The starting design is a nanobody that lies against a helical face of its target, a DUF357 domain-containing protein.

Target sequence: MDEKTRIEKDIIMFEENIKHINKKMLTNRQKKIVELASQYYEDTKYYTKKKDYFTAFGCVNYAHGLLDVILQTTTQRDEPYES

Starting design: DVQLVESGGGLVQAGGSLRLSCAASGFTLSTYNMYWGRQAPGKGREWVSGISWFGGRTAYASSVKGRFTISRDNAKNTLYLQMNNLKPEDTALYYCVKSTLALFIPLSDDADYYYWGQGTQVTVSS

This is the structural model for those sequences.
């Protein structure tokens, strides 16, 4: 799988995953993290268009990492103990 | 509409200090990476300093590190550059720059993504 195709799949994955964020349940700090993730997602599209796939891949993975933290910290069903 | 208005430039003797200000309007400064750039006579534009909106990281060109300090006042929607121990080679038109890109290292100067003000002249005499 070439670099462009891999990055495009990560873009689609981000678009799908952000639909699972319930913004009404976020603190102001968590909202800023989601905003930063969204900015890196947009950067990914910019650098992909410029054919800078090294930079684009870094951006999209950072965006996923930020979003994953939000998704993990707002999920309550699978938290079996306090820490 | 987006406006960046630089001020605080002028003529100063070598070793002196100046403080540049950039009044931003049409956007909230605290949600964008911001930079100072400069252009010396007969030379291309160069990045001088930057400050990230998330986490407040700062970066400096090696030629100014230790002498210049970037800062911001989010309540006043204003970016600053404190310039100490000025040298003749610091003579340039200094620009305030807004970025819409999240990546802090400015890998391009694409005008659709980097908004430059009109600039303020700094002239350092020997």
């Amino acid at each position: 799988m070439d670099e462009k195709t891999r990055i495009e799949k990560d873009i689609i994955m981000f678009e799908e995953n952000i639909k699972h964020i319930n913004k009404k349940m976020l603190t102001n700090r968590q909202k800023k993290i989601v905003e930063l993730a969204s900015q890196y997602y947009e950067d990914t599209k910019y650098y992909t268009k410029k054919k800078d796939y090294f930079t684009a891949f870094g951006c999209v993975n950072y965006a996923h990492g930020l979003l994953d933290v939000i998704l993990q910290t707002t999920t309550q069903r699978d938290e079996p103990y306090e820490s | 509409d987006v406006q960046l208005v630089e001020s605080g430039g002028g003529l100063v003797q070598a070793g002196g200090s100046l403080r540049l200000s950039c009044a931003a309007s049409g956007f909230t400064l605290s949600t964008y990476n911001m930079y100072w750039g400069r252009q010396a006579p007969g030379k291309g534009r160069e990045w001088v300093s930057g400050i990230s909106w998330f986490g407040g990281r700062t970066a400096y060109a090696s030629s100014v590190k230790g002498r210049f300090t970037i800062s911001r006042d989010n309540a006043k929607n204003t970016l600053y550059l404190q310039m100490n121990n000025l040298k003749p080679e610091d003579t340039a038109l200094y620009y305030c720059v807004k970025s819409t890109l999240a990546l802090f290292i400015p890998l391009s100067d694409d005008a659709d993504y980097y908004y430059w003000g009109q600039g303020t002249q700094v002239t350092v005499s020997s």

The binder's CDR3 loop covers the target from Gln39 to Lys50, while CDR1 reaches Gln39 and CDR2 rests near Lys32 and Leu36. Numbering is sequential along each chain, not an antibody scheme. All structures and binding effects below are computed, and none is measured.

## Variant 1

Arginine replaces Trp53, and asparagine replaces both Leu101 and Leu107. Trp53 contacts target Lys32, Leu36 and Gln39, Leu101 meets Asp43 and Tyr46, and Leu107 grazes Tyr47. The binder shows a large predicted loss in affinity against the parent sequence, here the starting design. No reliable pose emerges, possibly because nonpolar contact is lost.

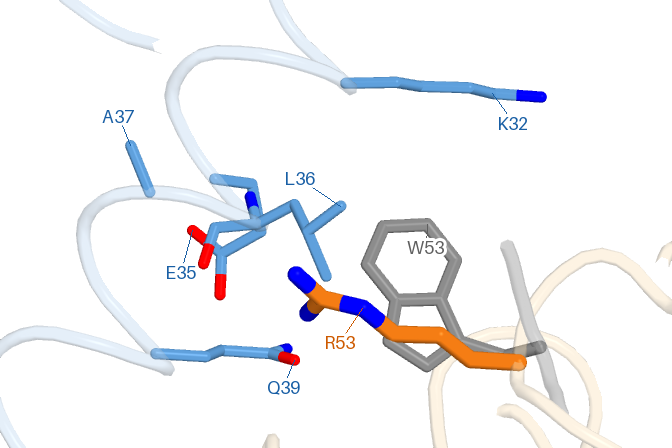
Arginine in place of Trp53, overlaid on the parent pose near target Lys32, Leu36 and Gln39, with the old side chain gray, the new orange and target residues blue. Dashes in these pictures mark polar contacts in a single prediction; a bond that most other predictions lack is treated as absent in the text.

## Variant 2

Isoleucine replaces Leu101 and Leu107, and lysine replaces Leu103, which touches target Tyr47 and hydrogen-bonds through its backbone to Asp43. These changes make a poorer predicted binder than the parent. Its placement is uncertain, leaving the cause open.

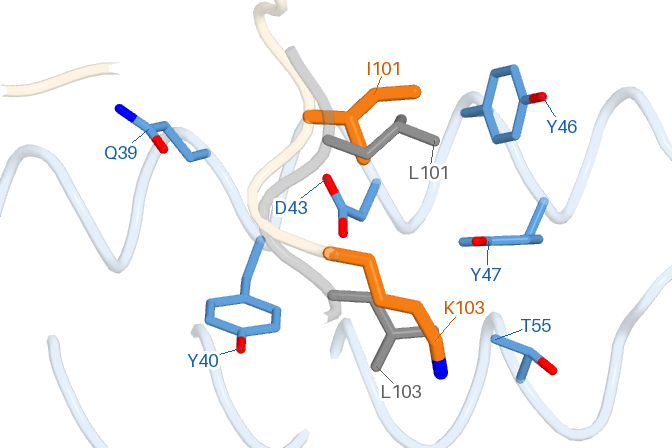
Lysine at 103 and isoleucine at 101, near target Asp43, Tyr46 and Tyr47.

## Variant 3

Lysine replaces Leu101, aspartate Ser108 and methionine Tyr113, all three originals contacting target Tyr46. Predicted binding is greatly weakened. No dependable pose results, and disturbing several partners of one ring may be too much.

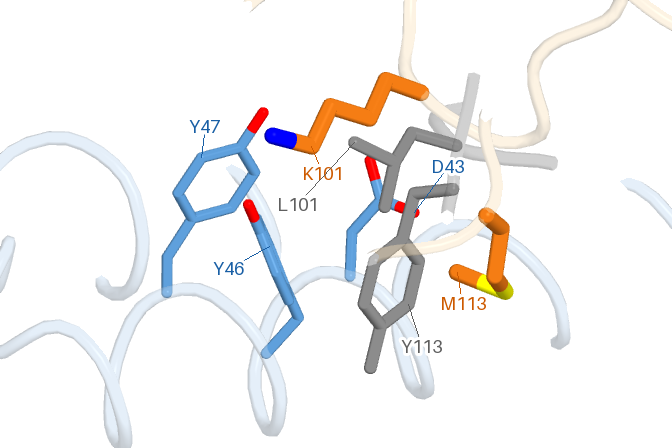
Lysine at 101 and methionine at 113, overlaid on the parent pose near target Asp43 and Tyr46.

## Variant 4

This variant has arginine in place of Ala102, glycine in place of Leu107 and tyrosine in place of Ser108. Ala102 nestles against target Gln39 and Tyr40, its backbone bonded to Asp43. Against the parent, the prediction is worse. The pose is unresolved, perhaps because arginine is too large for that site.

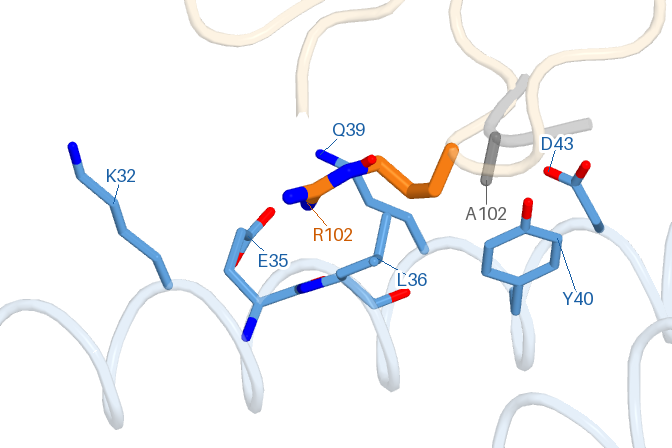
Arginine at 102, overlaid on the parent pose near target Gln39, Tyr40 and Asp43.

## Variant 5

Aspartate replaces both Gly55, which has no stable contact, and Ser108, which hydrogen-bonds to target Tyr46. Serine replaces Thr100, which brushes Asp43. The binder gains predicted affinity and becomes the parent sequence.

Asp108 keeps the Tyr46 bond and adds a salt bridge to target Lys50. Binder Asp110 and Asp112 now pair with Lys49, and binder Tyr32 bonds to Glu35. Charge pairing plausibly helps, though no change is tested alone.

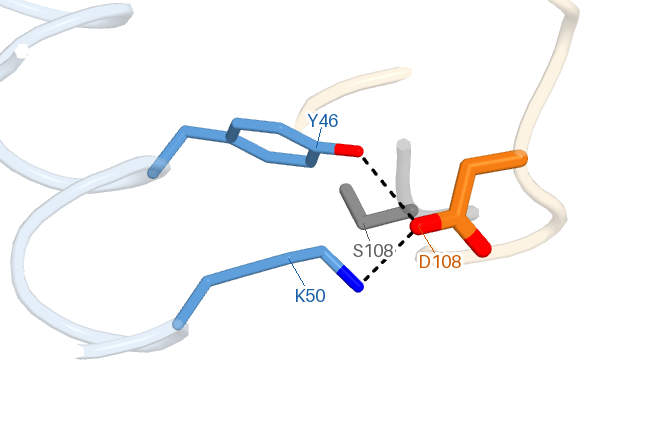
Aspartate in place of Ser108 beside target Tyr46 and Lys50, with the earlier binder overlaid on the new pose.

## Variant 6

Asparagine replaces Leu101, glutamine Leu103, and histidine the noncontacting Tyr114. In this parent, Leu101 touches target Glu42, Asp43 and Tyr46, while Leu103 reaches Tyr40, Asp43, Tyr47 and Cys59. The result is a much poorer predicted binder, with no trustworthy pose. Every variant that replaces Leu101 has fared badly, suggesting that its shape and nonpolar surface matter.

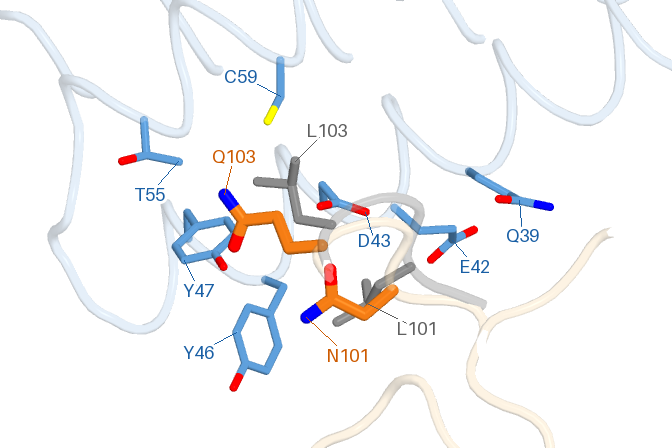
Glutamine at 103 and asparagine at 101, overlaid on the parent pose near target Asp43, Tyr46 and Tyr47.

## Variant 7

Proline replaces Thr31, whose backbone bonds to target Gln39, methionine replaces Leu103, and arginine replaces Ile105, which leans on Tyr46. Predicted binding is sharply weakened, and the pose is uncertain. Proline may distort CDR1, and arginine may suit the tyrosine ring less than isoleucine does.

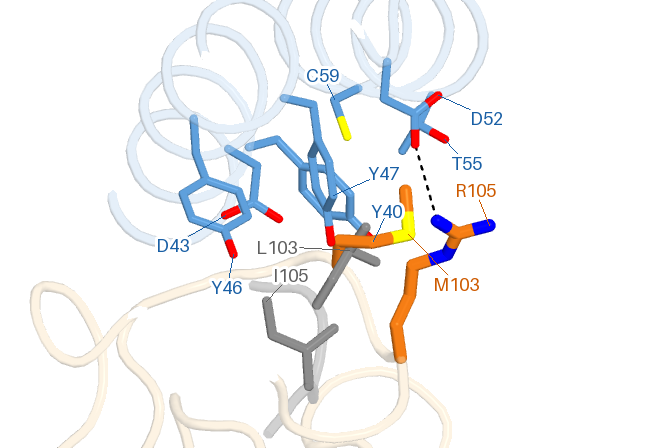
Methionine at 103 and arginine at 105, near target Tyr40, Tyr46 and Tyr47.

## Variant 8

Asparagine replaces Ser100, which skims target Gln39 and Glu42. Glycine replaces Ala102, beside Gln39 and Tyr40, and serine returns in place of Asp108, the partner of Lys50. The computed outcome is worse than the parent.

Gly102 keeps the backbone bond to Asp43 but loses alanine's snug contacts. The salt bridges from binder positions 108 and 112 also disappear, and either kind of loss could contribute.

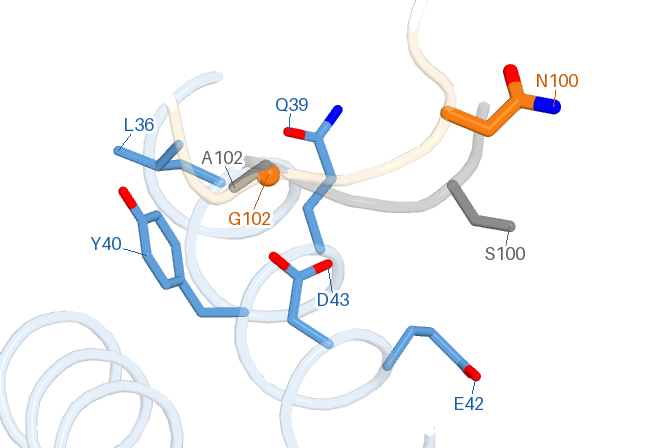
Glycine at 102 and asparagine at 100, near target Gln39, Tyr40 and Asp43.

## Variant 9

Leucine replaces Ala102 and isoleucine replaces Leu103, the two residues whose backbones hold target Asp43. Predicted affinity falls steeply, and no convincing pose is found. Extra bulk at 102 may push the loop off the helix.

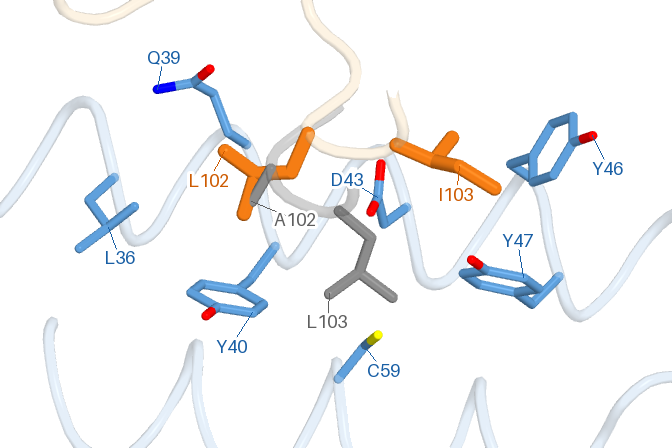
Isoleucine at 103 and leucine at 102, near target Tyr40, Asp43 and Tyr47.

## Variant 10

The same pair becomes tyrosine at 102 and glycine at 103, with threonine in place of the noncontacting Tyr114. These changes make a far poorer predicted binder that cannot be placed reliably. Crowding at 102 is again a plausible cause.

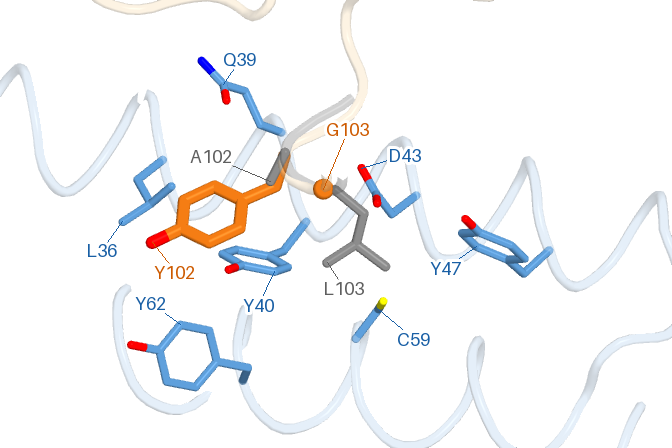
Tyrosine at 102 and glycine at 103, overlaid on the parent pose near target Gln39, Tyr40 and Asp43.

## Variant 11

Asparagine replaces Phe54, which has no lasting contact in this parent, and threonine replaces Leu103, which spans target Tyr40, Asp43, Tyr47 and Cys59. Predicted binding is greatly improved, and this becomes the parent sequence.

Thr103 keeps the backbone bond to Asp43 and adds a hydrogen bond to Tyr47, although binder Asp108 loses its bridge to Lys50. A small hydroxyl side chain probably suits these polar groups better than leucine. Asn54 makes no stable contact, but an indirect contribution remains possible.

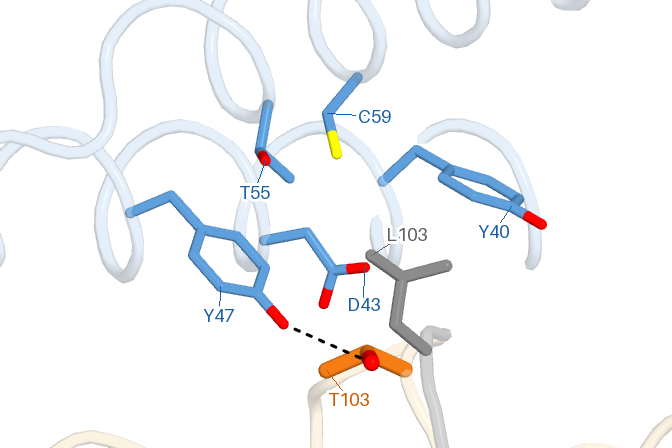
Threonine in place of Leu103, near target Tyr40, Asp43 and Tyr47.

## Variant 12

Serine replaces Thr103, the partner of target Asp43 and Tyr47. Proline replaces Asp108, bonded to Tyr46, and tyrosine replaces Asp110, paired with Lys49. Against the parent, the prediction is better, and all three changes are carried forward.

Ser103 hydrogen-bonds to both Asp43 and Tyr47, and Tyr110 lies against Tyr46, Lys49 and Lys50. Pro108 makes no stable contact, but binder Asp109 now engages Tyr46 and Lys50, perhaps because proline reshapes the loop.

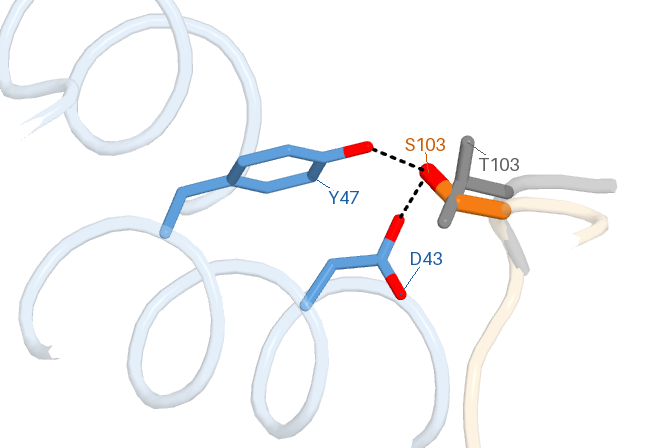
Serine in place of Thr103, beside target Asp43 and Tyr47.

## Variant 13

Threonine returns in place of Ser103 and aspartate in place of Pro108, while proline replaces Ile105, which touches target Tyr46. The binder loses predicted affinity relative to the parent.

Thr103 preserves serine's hydrogen bonds, and Pro105 still meets Tyr46. Asp108 takes over Tyr46 and Lys50 from binder Asp109. With such similar contacts, the loss has no clear explanation.

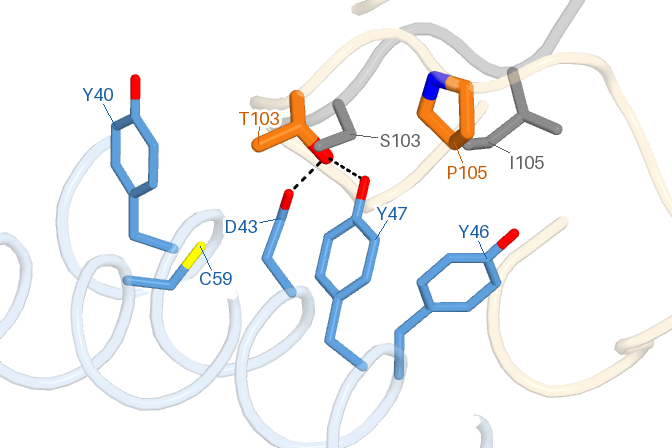
Threonine at 103 and proline at 105, near target Asp43, Tyr46 and Tyr47.

## Variant 14

Isoleucine replaces Tyr32, which contacts target Glu35 and Gln39. Arginine replaces Ser103, bonded to Asp43 and Tyr47, and glycine replaces Asp109, which holds Tyr46 and Lys50. This makes a much poorer predicted binder, without a credible pose. Removing polar anchors across the interface is a likely cause.

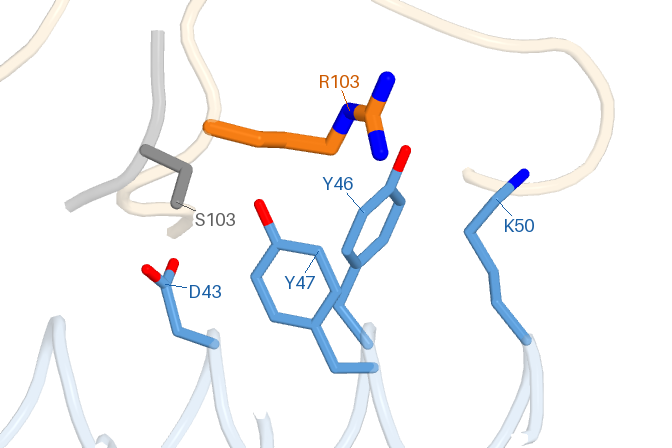
Arginine at 103, overlaid on the parent pose near target Asp43 and Tyr47.

## Variant 15

Tyrosine replaces Thr31, arginine Ser100 and tryptophan Tyr113. The originals respectively bond to target Gln39, graze Gln39 and Glu42, and touch Tyr46. Predicted binding is severely weakened, and the pose is unresolved. Each replacement is larger, so crowding is possible.

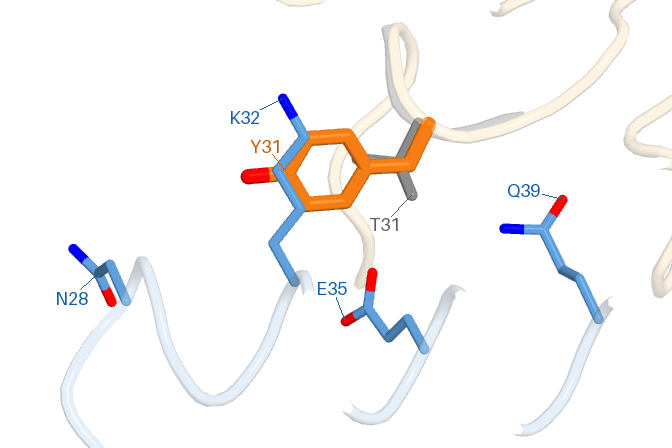
Tyrosine at 31, overlaid on the parent pose near target Lys32, Glu35 and Gln39.

## Variant 16

Serine replaces Thr31, the partner of target Gln39. Aspartate returns in place of Tyr110, which lies along Tyr46, Lys49 and Lys50, and phenylalanine replaces Tyr113, beside Tyr46. The computed outcome is better, giving a new parent sequence.

Ser31 keeps the backbone bond, Asp110 regains its salt bridge to Lys49, and binder Ser100 settles against Glu42. Phe113 spreads across Glu42, Lys45, Tyr46 and Lys49. Without a hydroxyl, its ring may fit their nonpolar portions more closely, though the credit cannot be separated.

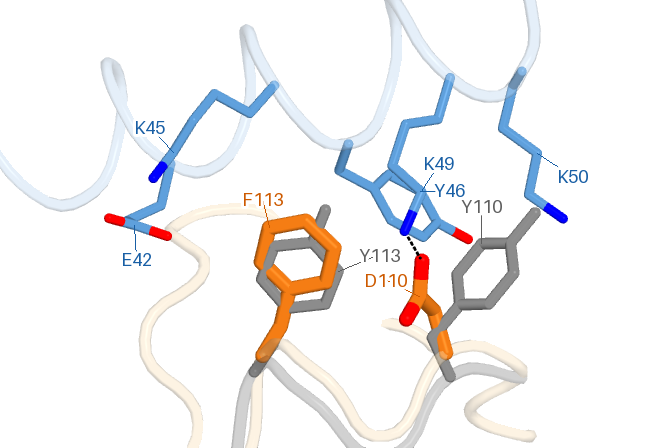
Phenylalanine at 113 and aspartate at 110, near target Glu42, Lys45, Tyr46 and Lys49.

## Variant 17

Alanine replaces Ser31, arginine Trp53 and glutamate Ser100, residues that meet target Gln39, Leu36 and Glu42 respectively. The binder shows a large predicted loss in affinity.

The pose shifts, Arg53 pairs with target Asp10, and positions 31 and 100 lose contact. Glu100 may be repelled by Glu42, and the new salt bridge evidently does not compensate.

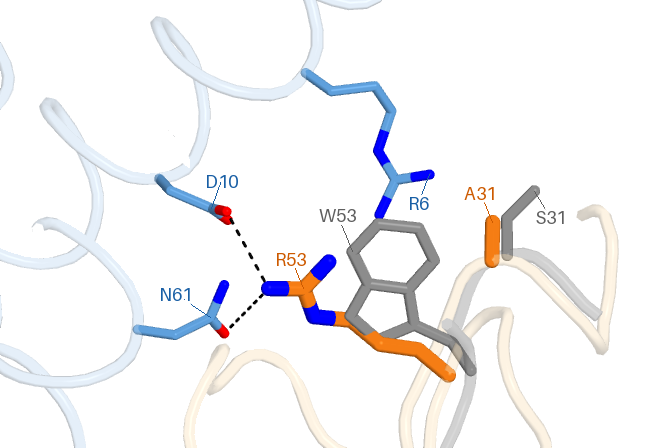
Arginine at 53 and alanine at 31, with target Arg6, Asp10 and Asn61 and the earlier binder overlaid on the new pose.

## What the target favors

Variant 16 is the best design overall, with a confidently modelled interface and far better predicted binding than the start. It carries Ser31, Asn54, Asp55, Ser100, Ser103, Pro108 and Phe113.

Final design: DVQLVESGGGLVQAGGSLRLSCAASGFTLSSYNMYWGRQAPGKGREWVSGISWNDGRTAYASSVKGRFTISRDNAKNTLYLQMNNLKPEDTALYYCVKSSLASFIPLPDDADFYYWGQGTQVTVSS

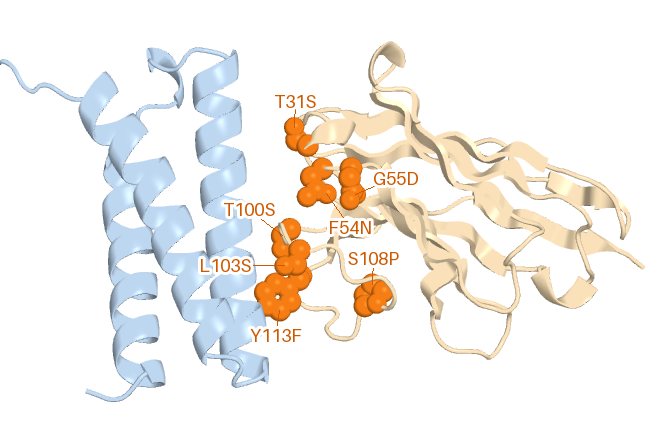
The final complex, with the target pale blue, the binder pale orange and side chains that differ from the start as orange spheres.

The predictions favor a compact CDR3 core around target Asp43: leucine at 101, alanine at 102 and a small hydroxyl residue at 103 that also bonds to Tyr47. Target Tyr46 is best surrounded by binder Leu101, Ile105 and Phe113, while aspartates at 109, 110 and 112 answer target Lys49 and Lys50. At the other end, binder Ser31, Tyr32 and Trp53 cover target Glu35, Leu36 and Gln39.

Although changes were only tested in combination, the predictions argue against replacing Leu101 or Trp53, putting bulk at 102, or placing long or charged side chains at 100 and 103.